Scientist: The target is a bacterial DUF507 family protein, or possibly one domain of it: MSTKTKVVETILNRFVEQGLFDSPESALRELAQDYIVKQINRYQKIISDLERKYGLSYDQFTQYLAKRAASLQDPDLPPERLRILGQEVMREEEDALEWKIARDMLANWLGMKAEAEK

The starting binder is a nanobody of 122 residues: QVQLQESGGGLVQAGGSLRLSCAASGRTDSIGVMGWFRQAPGKEREFVAAVFLDDGSTYNADSVKGRFTISRDNAKNTVSLQMNSLKPEDTAVYYCAASSRDTIARSRYDYWGQGTQVTVSS

Predicted complex (target, then binder):
């Protein structure tokens, strides 16, 4: 048993002695589950903040963004309108990436939670 | 510089319909997006629907999809919200909003009306 493994066991045993957990194994399991829940909440918040920002679901937002990005190719747009549209689409594309990543990460952590509960 | 005036609010039975209108005046040539938000007591103001004035494309919040339709007048100074199949949870003050930016992002609405009350009784 490595020195680092013995230190972790000592800490978990102290938690059990303090009545915080029933056993070192249940302490490790509960602490890992708490971390998983913390990550779920983190990515749920990113998603809900983006939903509030645009008032749309992710699927609606991708359709909205696709149409707007296509409008950047209109050769008849006046230069001032093109500049404004380009600035807003760039920001919306950055948000779309953050939104997609948060959805993928949330799905990952939800899967880990389901495995940990088996 | 841009003034927005809502009309058409009132009391209606659940399942009923109302049509809200918003007239824009002042320097309206710079407005790219008009929309509707609503605020129920004790809740945050929430997006309902928006229309882009140049191409007429529309977007609706999921909570009102299929029931509410936003439209613009050909003069592009008036937008309307047709509200069908009204539910008590639609009860709120409805605000018209306008943006000079080409986006529906919440923070980009610079002009707001004073609001019109919609009350849906059961």
């Amino acid at each position: 048993m490595s020195t680092k493994t013995k230190v972790v066991e000592t800490i978990l045993n102290r938690f059990v002695e303090q009545g915080l957990f029933d056993s070192p194994e249940s302490a490790l399991r509960e602490l890992a589950q708490d971390y998983i829940v913390k990550q779920i909440n983190r990515y749920q918040k990113i998603i809900s903040d983006l939903e509030r920002k645009y008032g749309l679901s992710y699927d609606q937002f991708t359709q909205y963004l696709a149409k707007r990005a296509a409008s950047l190719q209109d050769p008849d747009l006046p230069p001032e309108r093109l500049r404004i549209l380009g600035q807003e689409v760039m920001r919306e594309e950055e948000d779309a990436l953050e939104w997609k990543i948060a959805r993928d990460m949330l799905a990952n952590w939800l899967g880990m939670k389901a495995e940990a509960e088996k | 510089q841009v003034q927005l005036q809502e009309s058409g609010g009132g009391l209606v039975q659940a399942g009923g319909s109302l049509r809200l209108s918003c007239a824009a005046s002042g320097r309206t040539d710079s407005i790219g997006v008009m929309g509707w938000f609503r605020q129920a007591p004790g809740k945050e103001r929430e997006f309902v629907a928006a229309v882009f004035l140049d191409d007429g494309s529309t977007y609706n919040a999921d909570s009102v999809k299929g029931r509410f339709t936003i439209s613009r007048d050909n003069a592009k100074n008036t937008v309307s919200l047709q509200m069908n199949s009204l539910k008590p949870e639609d009860t709120a003050v409805y605000y018209c909003a306008a943006s000079s930016r080409d986006t529906i992002a919440r923070s980009r609405y610079d002009y707001w009306g004073q609001g019109t009350q919609v009350t849906v009784s059961s």

Where does it sit on the target?

Colleague: On a mostly helical site, rich in lysine and arginine, that also includes L56, Y64 and the acidic E88 and E92. The nanobody meets it with CDR3, CDR2 and some framework residues. Numbering is sequential along each chain, not an antibody scheme. Every structure here, and every gain, loss or tie, is computed rather than measured.

Scientist: Take the binder change S107E, in CDR3, where the serine has no stable contact with the target. Is this design predicted to bind more tightly than the start?

Colleague: Yes, more tightly, and it becomes the baseline. E107 rests against target K53 and forms a salt bridge with it. The likely benefit is that a longer, acidic side chain can pair with a charge that serine leaves unused.

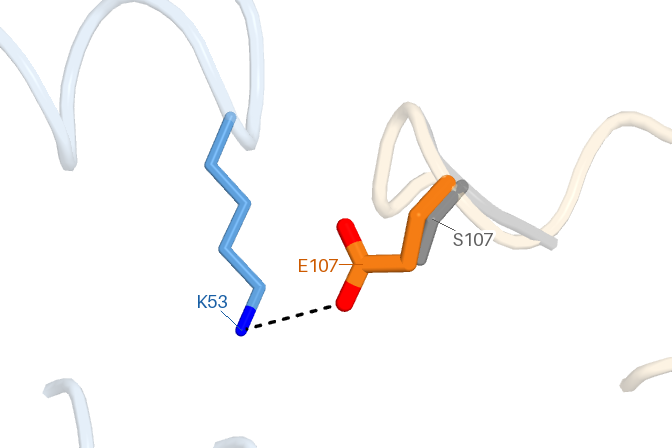
S107E beside target K53, with the old side chain in gray, the new one in orange and the target residue in blue. The close-ups each come from a single predicted structure, whose polar contacts are dashed; the description keeps to bonds found in a majority of the models.

Scientist: Next door, binder R106 lies against target R52 and K53, with a backbone-to-backbone hydrogen bond to K53. Is R106I predicted to bind more strongly?

Colleague: No, it appears comparable, so arginine stays. Isoleucine loses the R52 contact but keeps the packing and backbone bond with K53, while binder E107 gains a salt bridge to target R91. That backbone bond needs no particular side chain, which may explain the tolerance.

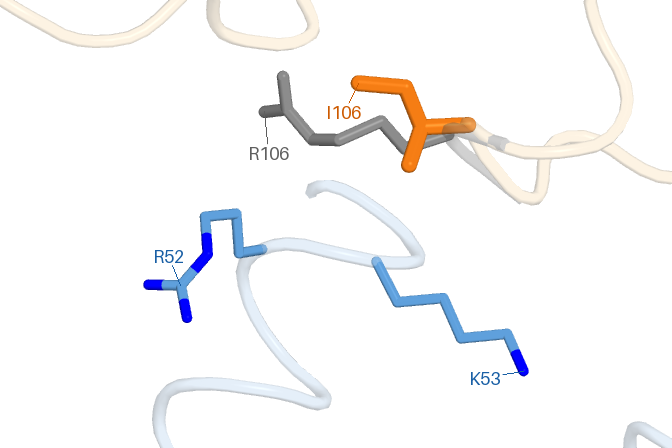
R106I with target R52 and K53.

Scientist: G32, in the binder's CDR1, makes no lasting contact. Does G32L weaken predicted binding?

Colleague: No, it strengthens it, and L32 joins the baseline. The leucine only grazes target R81 and I84. Elsewhere, binder D102 gains a salt bridge to target R68, and binder R101 loses a hydrogen bond to target Q87. So light a touch hardly explains the gain; leucine may also help position the neighbouring loop.

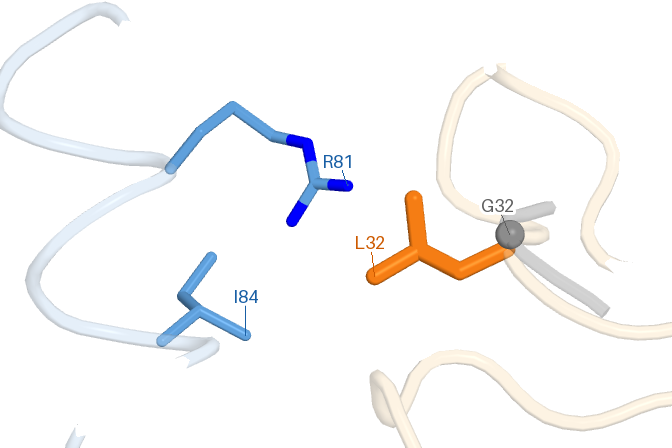
G32L with target R81 and I84.

Scientist: In CDR2, binder D54 forms a salt bridge with target R81. Does D54E give better computed affinity than the baseline?

Colleague: No, about equal, and D54 is kept. Glutamate preserves the bridge and adds packing against R81, and binder R106 gains a hydrogen bond to the backbone of target R52. Either acid seems able to reach R81.

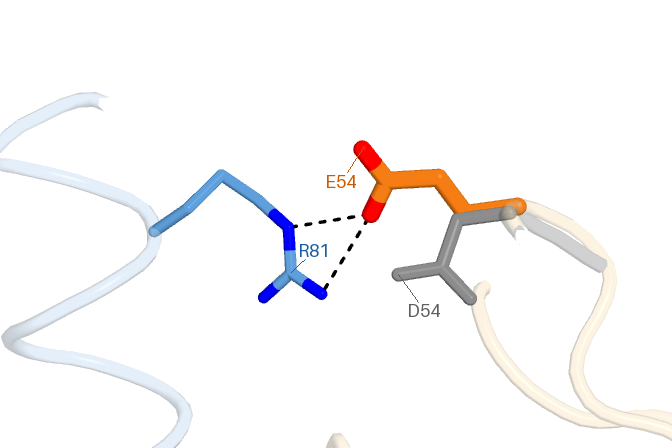
D54E with target R81.

Scientist: Binder S100, in CDR3, has no steady partner on the target. Does the S100E design bind more tightly in the predictions?

Colleague: No, binding is essentially unchanged, so serine stays. The glutamate finds no partner either. Even at a largely basic site, an added acid probably needs a positive group within reach to help.

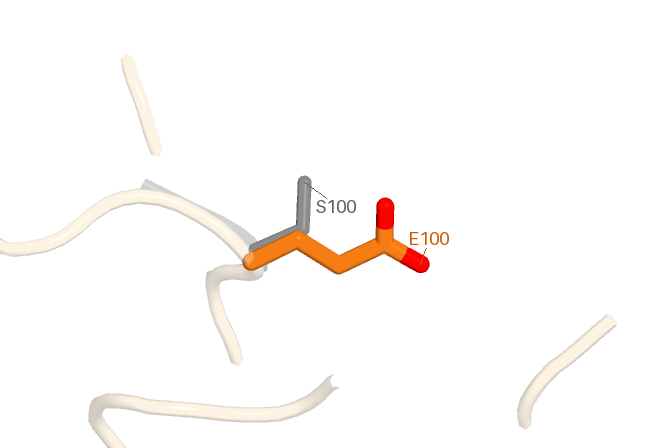
S100E, with no target residue near enough to draw.

Scientist: Binder I104, also in CDR3, nestles against target L56 and Y64, and its backbone hydrogen-bonds to Y64. Is I104W predicted to bind more strongly?

Colleague: No, it appears to bind far more weakly, and the change is dropped. The design cannot be placed reliably on the target, so its contacts are unknown. Plausibly the indole ring is too large for the space isoleucine fills.

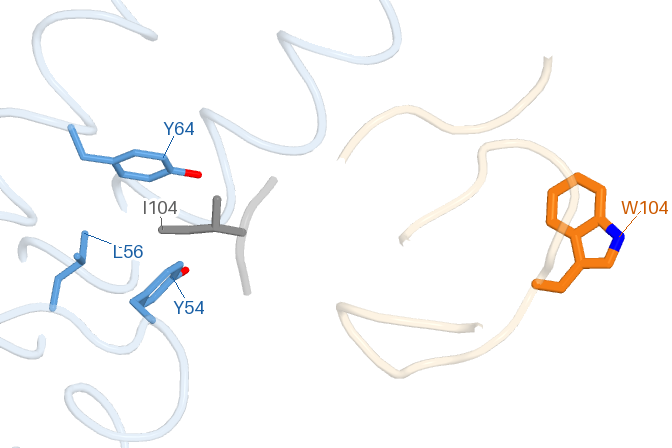
I104W laid onto the baseline's pose, with target Y54, L56 and Y64.

Scientist: Back in CDR2, binder D55 holds no consistent contact. Is D55T expected to make this a weaker binder?

Colleague: No, predicted binding is about the same, and the baseline stands. Threonine does not engage the target either, which suggests that this charge contributes little in the present design.

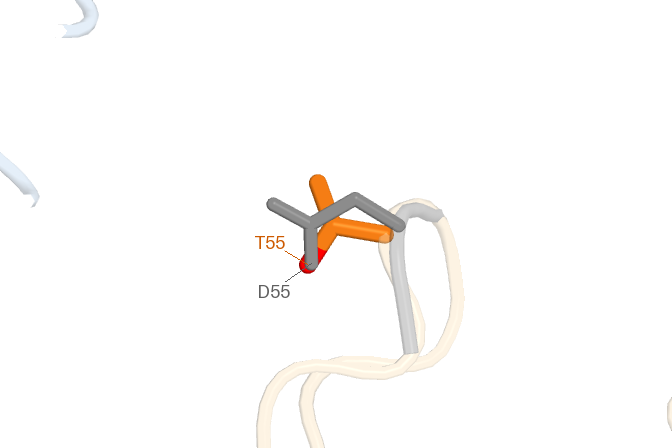
D55T, with no target residue close enough to show.

Scientist: Binder T103, in CDR3, hydrogen-bonds to target Y64 and E92 and leans on E88. Does T103H give better predicted affinity?

Colleague: No, much poorer, so threonine remains. No trustworthy bound arrangement emerges for this design. My inference is that the bulkier histidine ring cannot reproduce the hydrogen bonds that a small hydroxyl makes between those target side chains.

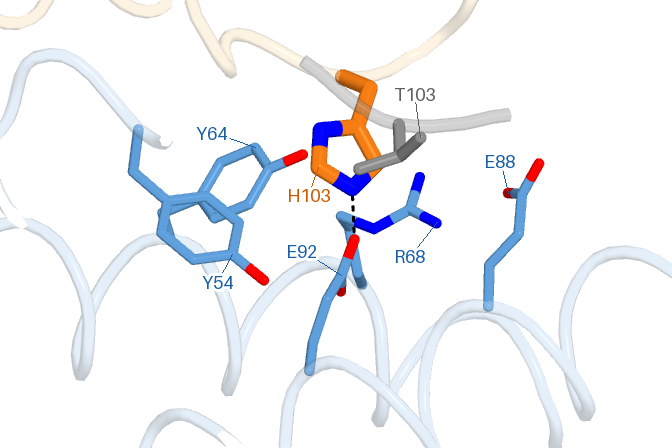
T103H with target Y54, Y64, R68, E88 and E92.

Scientist: Binder Y59, in CDR2, sits against target Y64. Is the Y59V design modelled to bind more tightly than the baseline?

Colleague: No, binding is essentially unchanged, and tyrosine stays. Valine touches both L56 and Y64 of the target, so a smaller hydrophobic group seems sufficient. Elsewhere, binder R108 loses its salt bridge to target E88, binder R101 comes near the like charge of target R91, and binder R106 is no longer close to the charge of target R52.

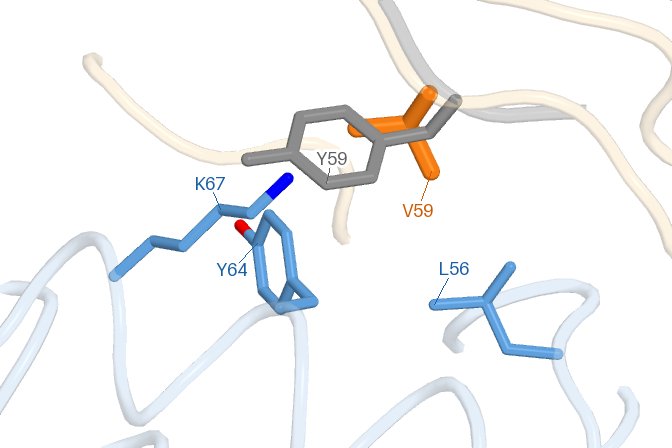
Y59V with target L56, Y64 and K67.

Scientist: Another CDR2 aromatic, binder F52, packs against target Y64 and R68. Is F52L predicted to bind more strongly?

Colleague: No, it appears comparable, and it is not adopted. Leucine only brushes those two residues, while binder D54 gains packing against target R81. The ring's fuller contact may be dispensable, or the added packing may offset its loss.

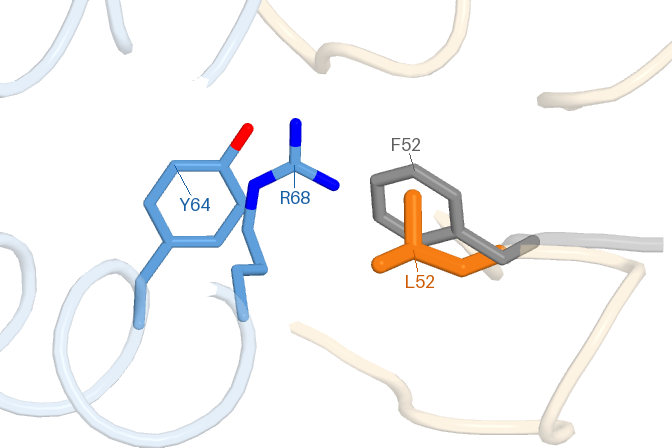
F52L with target Y64 and R68.

Scientist: Return to binder I104, with its side chain against target L56 and Y64. Does I104T weaken predicted binding?

Colleague: Yes, greatly, so isoleucine is retained. Threonine keeps the backbone bond to Y64 and even adds a hydrogen bond to the backbone of target Y54. But the packing against L56 and Y64 disappears, as does that of binder F52 against target R68. Together with tryptophan, this suggests a need for a hydrophobic side chain of moderate size, which an extra hydrogen bond cannot replace.

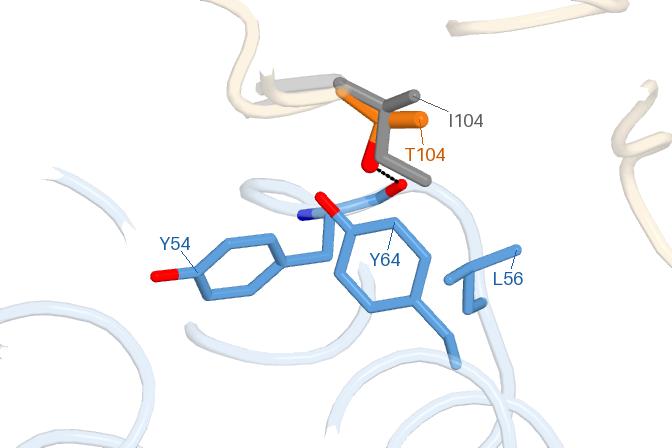
I104T with target Y54, L56 and Y64.

Scientist: Now three binder changes together: S57D in CDR2, with R108A and D110E in CDR3. S57 hydrogen-bonds to target K67, R108 bridges to target E88 while lying near target R91, and D110 has no regular contact. Does this design have better computed affinity?

Colleague: Yes, better, and all three enter the baseline. D57 packs against K67 and forms a salt bridge with it, while A108 and E110 make no stable contact. Binder R106 trades its closeness to the charge of target R52 for a hydrogen bond to that residue's backbone, and binder R101 now lies near target R91. The new bridge may help, as may removing the repulsion between R108 and R91, but no single change can be credited.

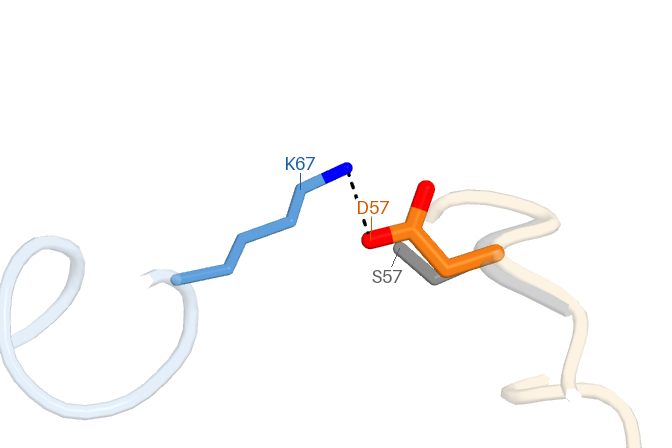
S57D with target K67.

Scientist: On this baseline, binder Y59 still rests on target Y64. Is Y59V predicted to bind more tightly here?

Colleague: No, binding is again essentially unchanged, and Y59 stays. Valine contacts target L56 and Y64 as before. Binder D62 gains packing against target Q60, and binder R106 loses its bond to the backbone of target R52. Two ties suggest that this position can do without an aromatic ring.

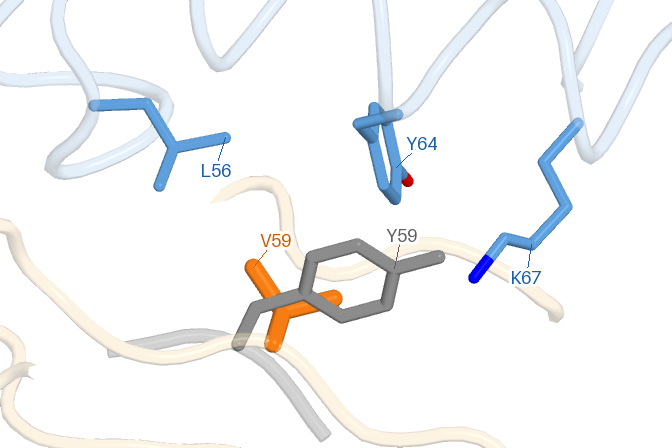
Y59V with target L56, Y64 and K67.

Scientist: What about T103D, replacing the binder threonine that bonds to target Y64 and E92 and touches E88? Is it predicted to bind more strongly?

Colleague: No, it appears to bind far more weakly, and it is discarded. Aspartate still touches E88, but it loses both hydrogen bonds and puts a negative charge beside E88 and E92. Binder R106 also loses its bond to the backbone of target R52 and sits near that residue's charge again. Repulsion probably adds to the damage, though histidine's result suggests that threonine's size and hydroxyl matter too.

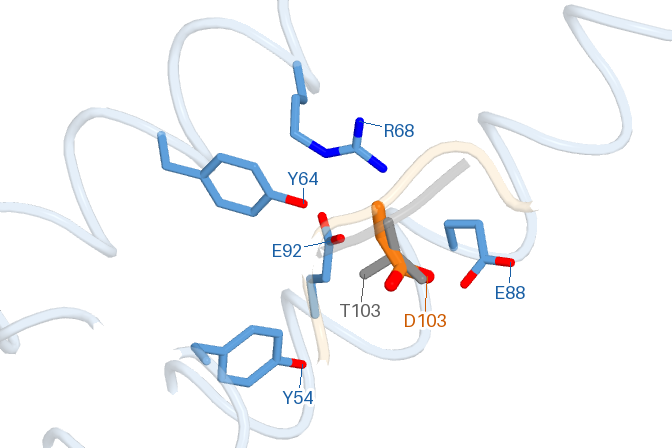
T103D with target Y54, Y64, R68, E88 and E92.

Scientist: In the baseline, binder R106 lies against target R52 and K53 and hydrogen-bonds to the backbone of each. Does R106I now make a weaker binder?

Colleague: No, predicted binding is unchanged, and arginine is kept. Isoleucine gives up the R52 contacts but retains the packing and backbone bond with K53. Once more, the contacts peculiar to arginine seem to add little overall.

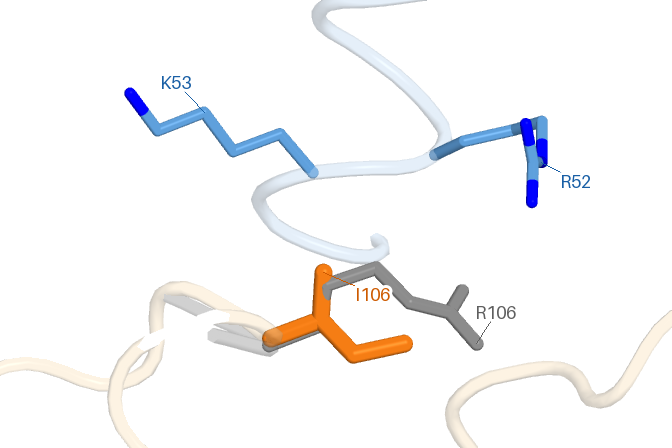
R106I with target R52 and K53.

Scientist: Binder D54 still pairs with target R81. Does D54E improve predicted affinity over this baseline?

Colleague: No, it is about equal, so aspartate stays. Glutamate makes the same salt bridge, and the long, flexible arginine presumably accommodates the extra methylene.

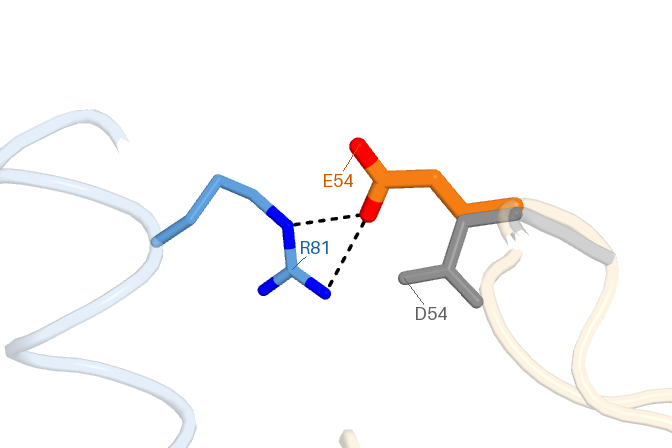
D54E with target R81.

Scientist: Binder D57 has both packing and a salt bridge with target K67. Is the D57Y design expected to bind more tightly?

Colleague: No, predicted binding is essentially unchanged, and D57 remains. Tyrosine lies against K67 without the bridge, but binder D55 now forms one with that lysine, which may compensate. Binder R106 also loses its bond to the backbone of target R52.

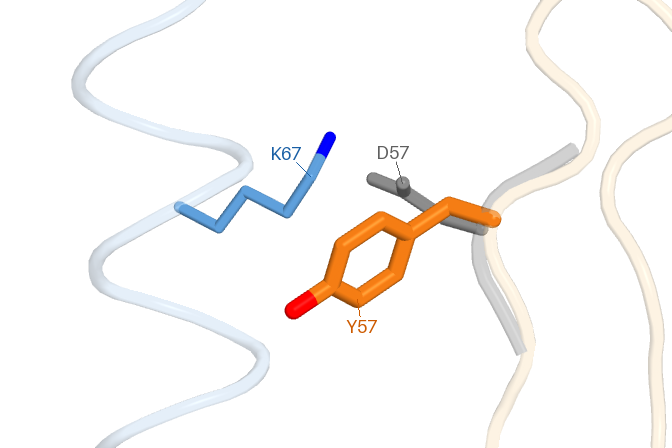
D57Y with target K67.

Scientist: Which design comes out best overall?

Colleague: The one carrying G32L, S57D, S107E, R108A and D110E. It is predicted to bind far better than the start, and its interface is modelled with confidence. Its sequence is: QVQLQESGGGLVQAGGSLRLSCAASGRTDSILVMGWFRQAPGKEREFVAAVFLDDGDTYNADSVKGRFTISRDNAKNTVSLQMNSLKPEDTAVYYCAASSRDTIAREAYEYWGQGTQVTVSS

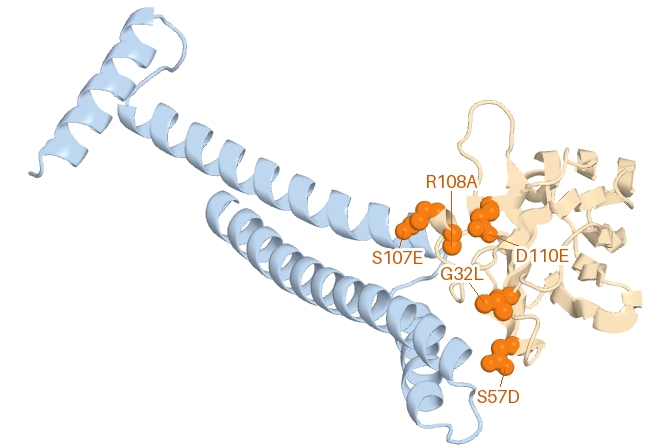
The whole final complex, with the target in pale blue, the binder in pale orange and the side chains that differ from the start as orange spheres.

Scientist: So what does this target want from a binder?

Colleague: Above all, the predictions favor a close fit in CDR3: threonine at binder 103, offering a small, neutral hydroxyl to target Y64 and E92, and isoleucine at 104, placing a medium-sized hydrophobic group against target L56 and Y64.

Around that core, they favor acids within reach of basic residues. Binder E107 with target K53 is the clearest case. The best design also pairs binder E44, D54, D57 and D102 with target R52, R81, K67 and R68 respectively, though the worth of each bridge is not isolated. Leucine is preferred to glycine at binder 32, perhaps indirectly. Binder positions 52, 54, 55, 57, 59, 100 and 106 each accept an alternative without a predicted gain or loss.

What to avoid, on these predictions, is a very bulky or a small polar residue at binder 104, and a ring or a negative charge at 103. Although the site is largely basic, that position faces two target glutamates, so match each charge to its immediate neighbours.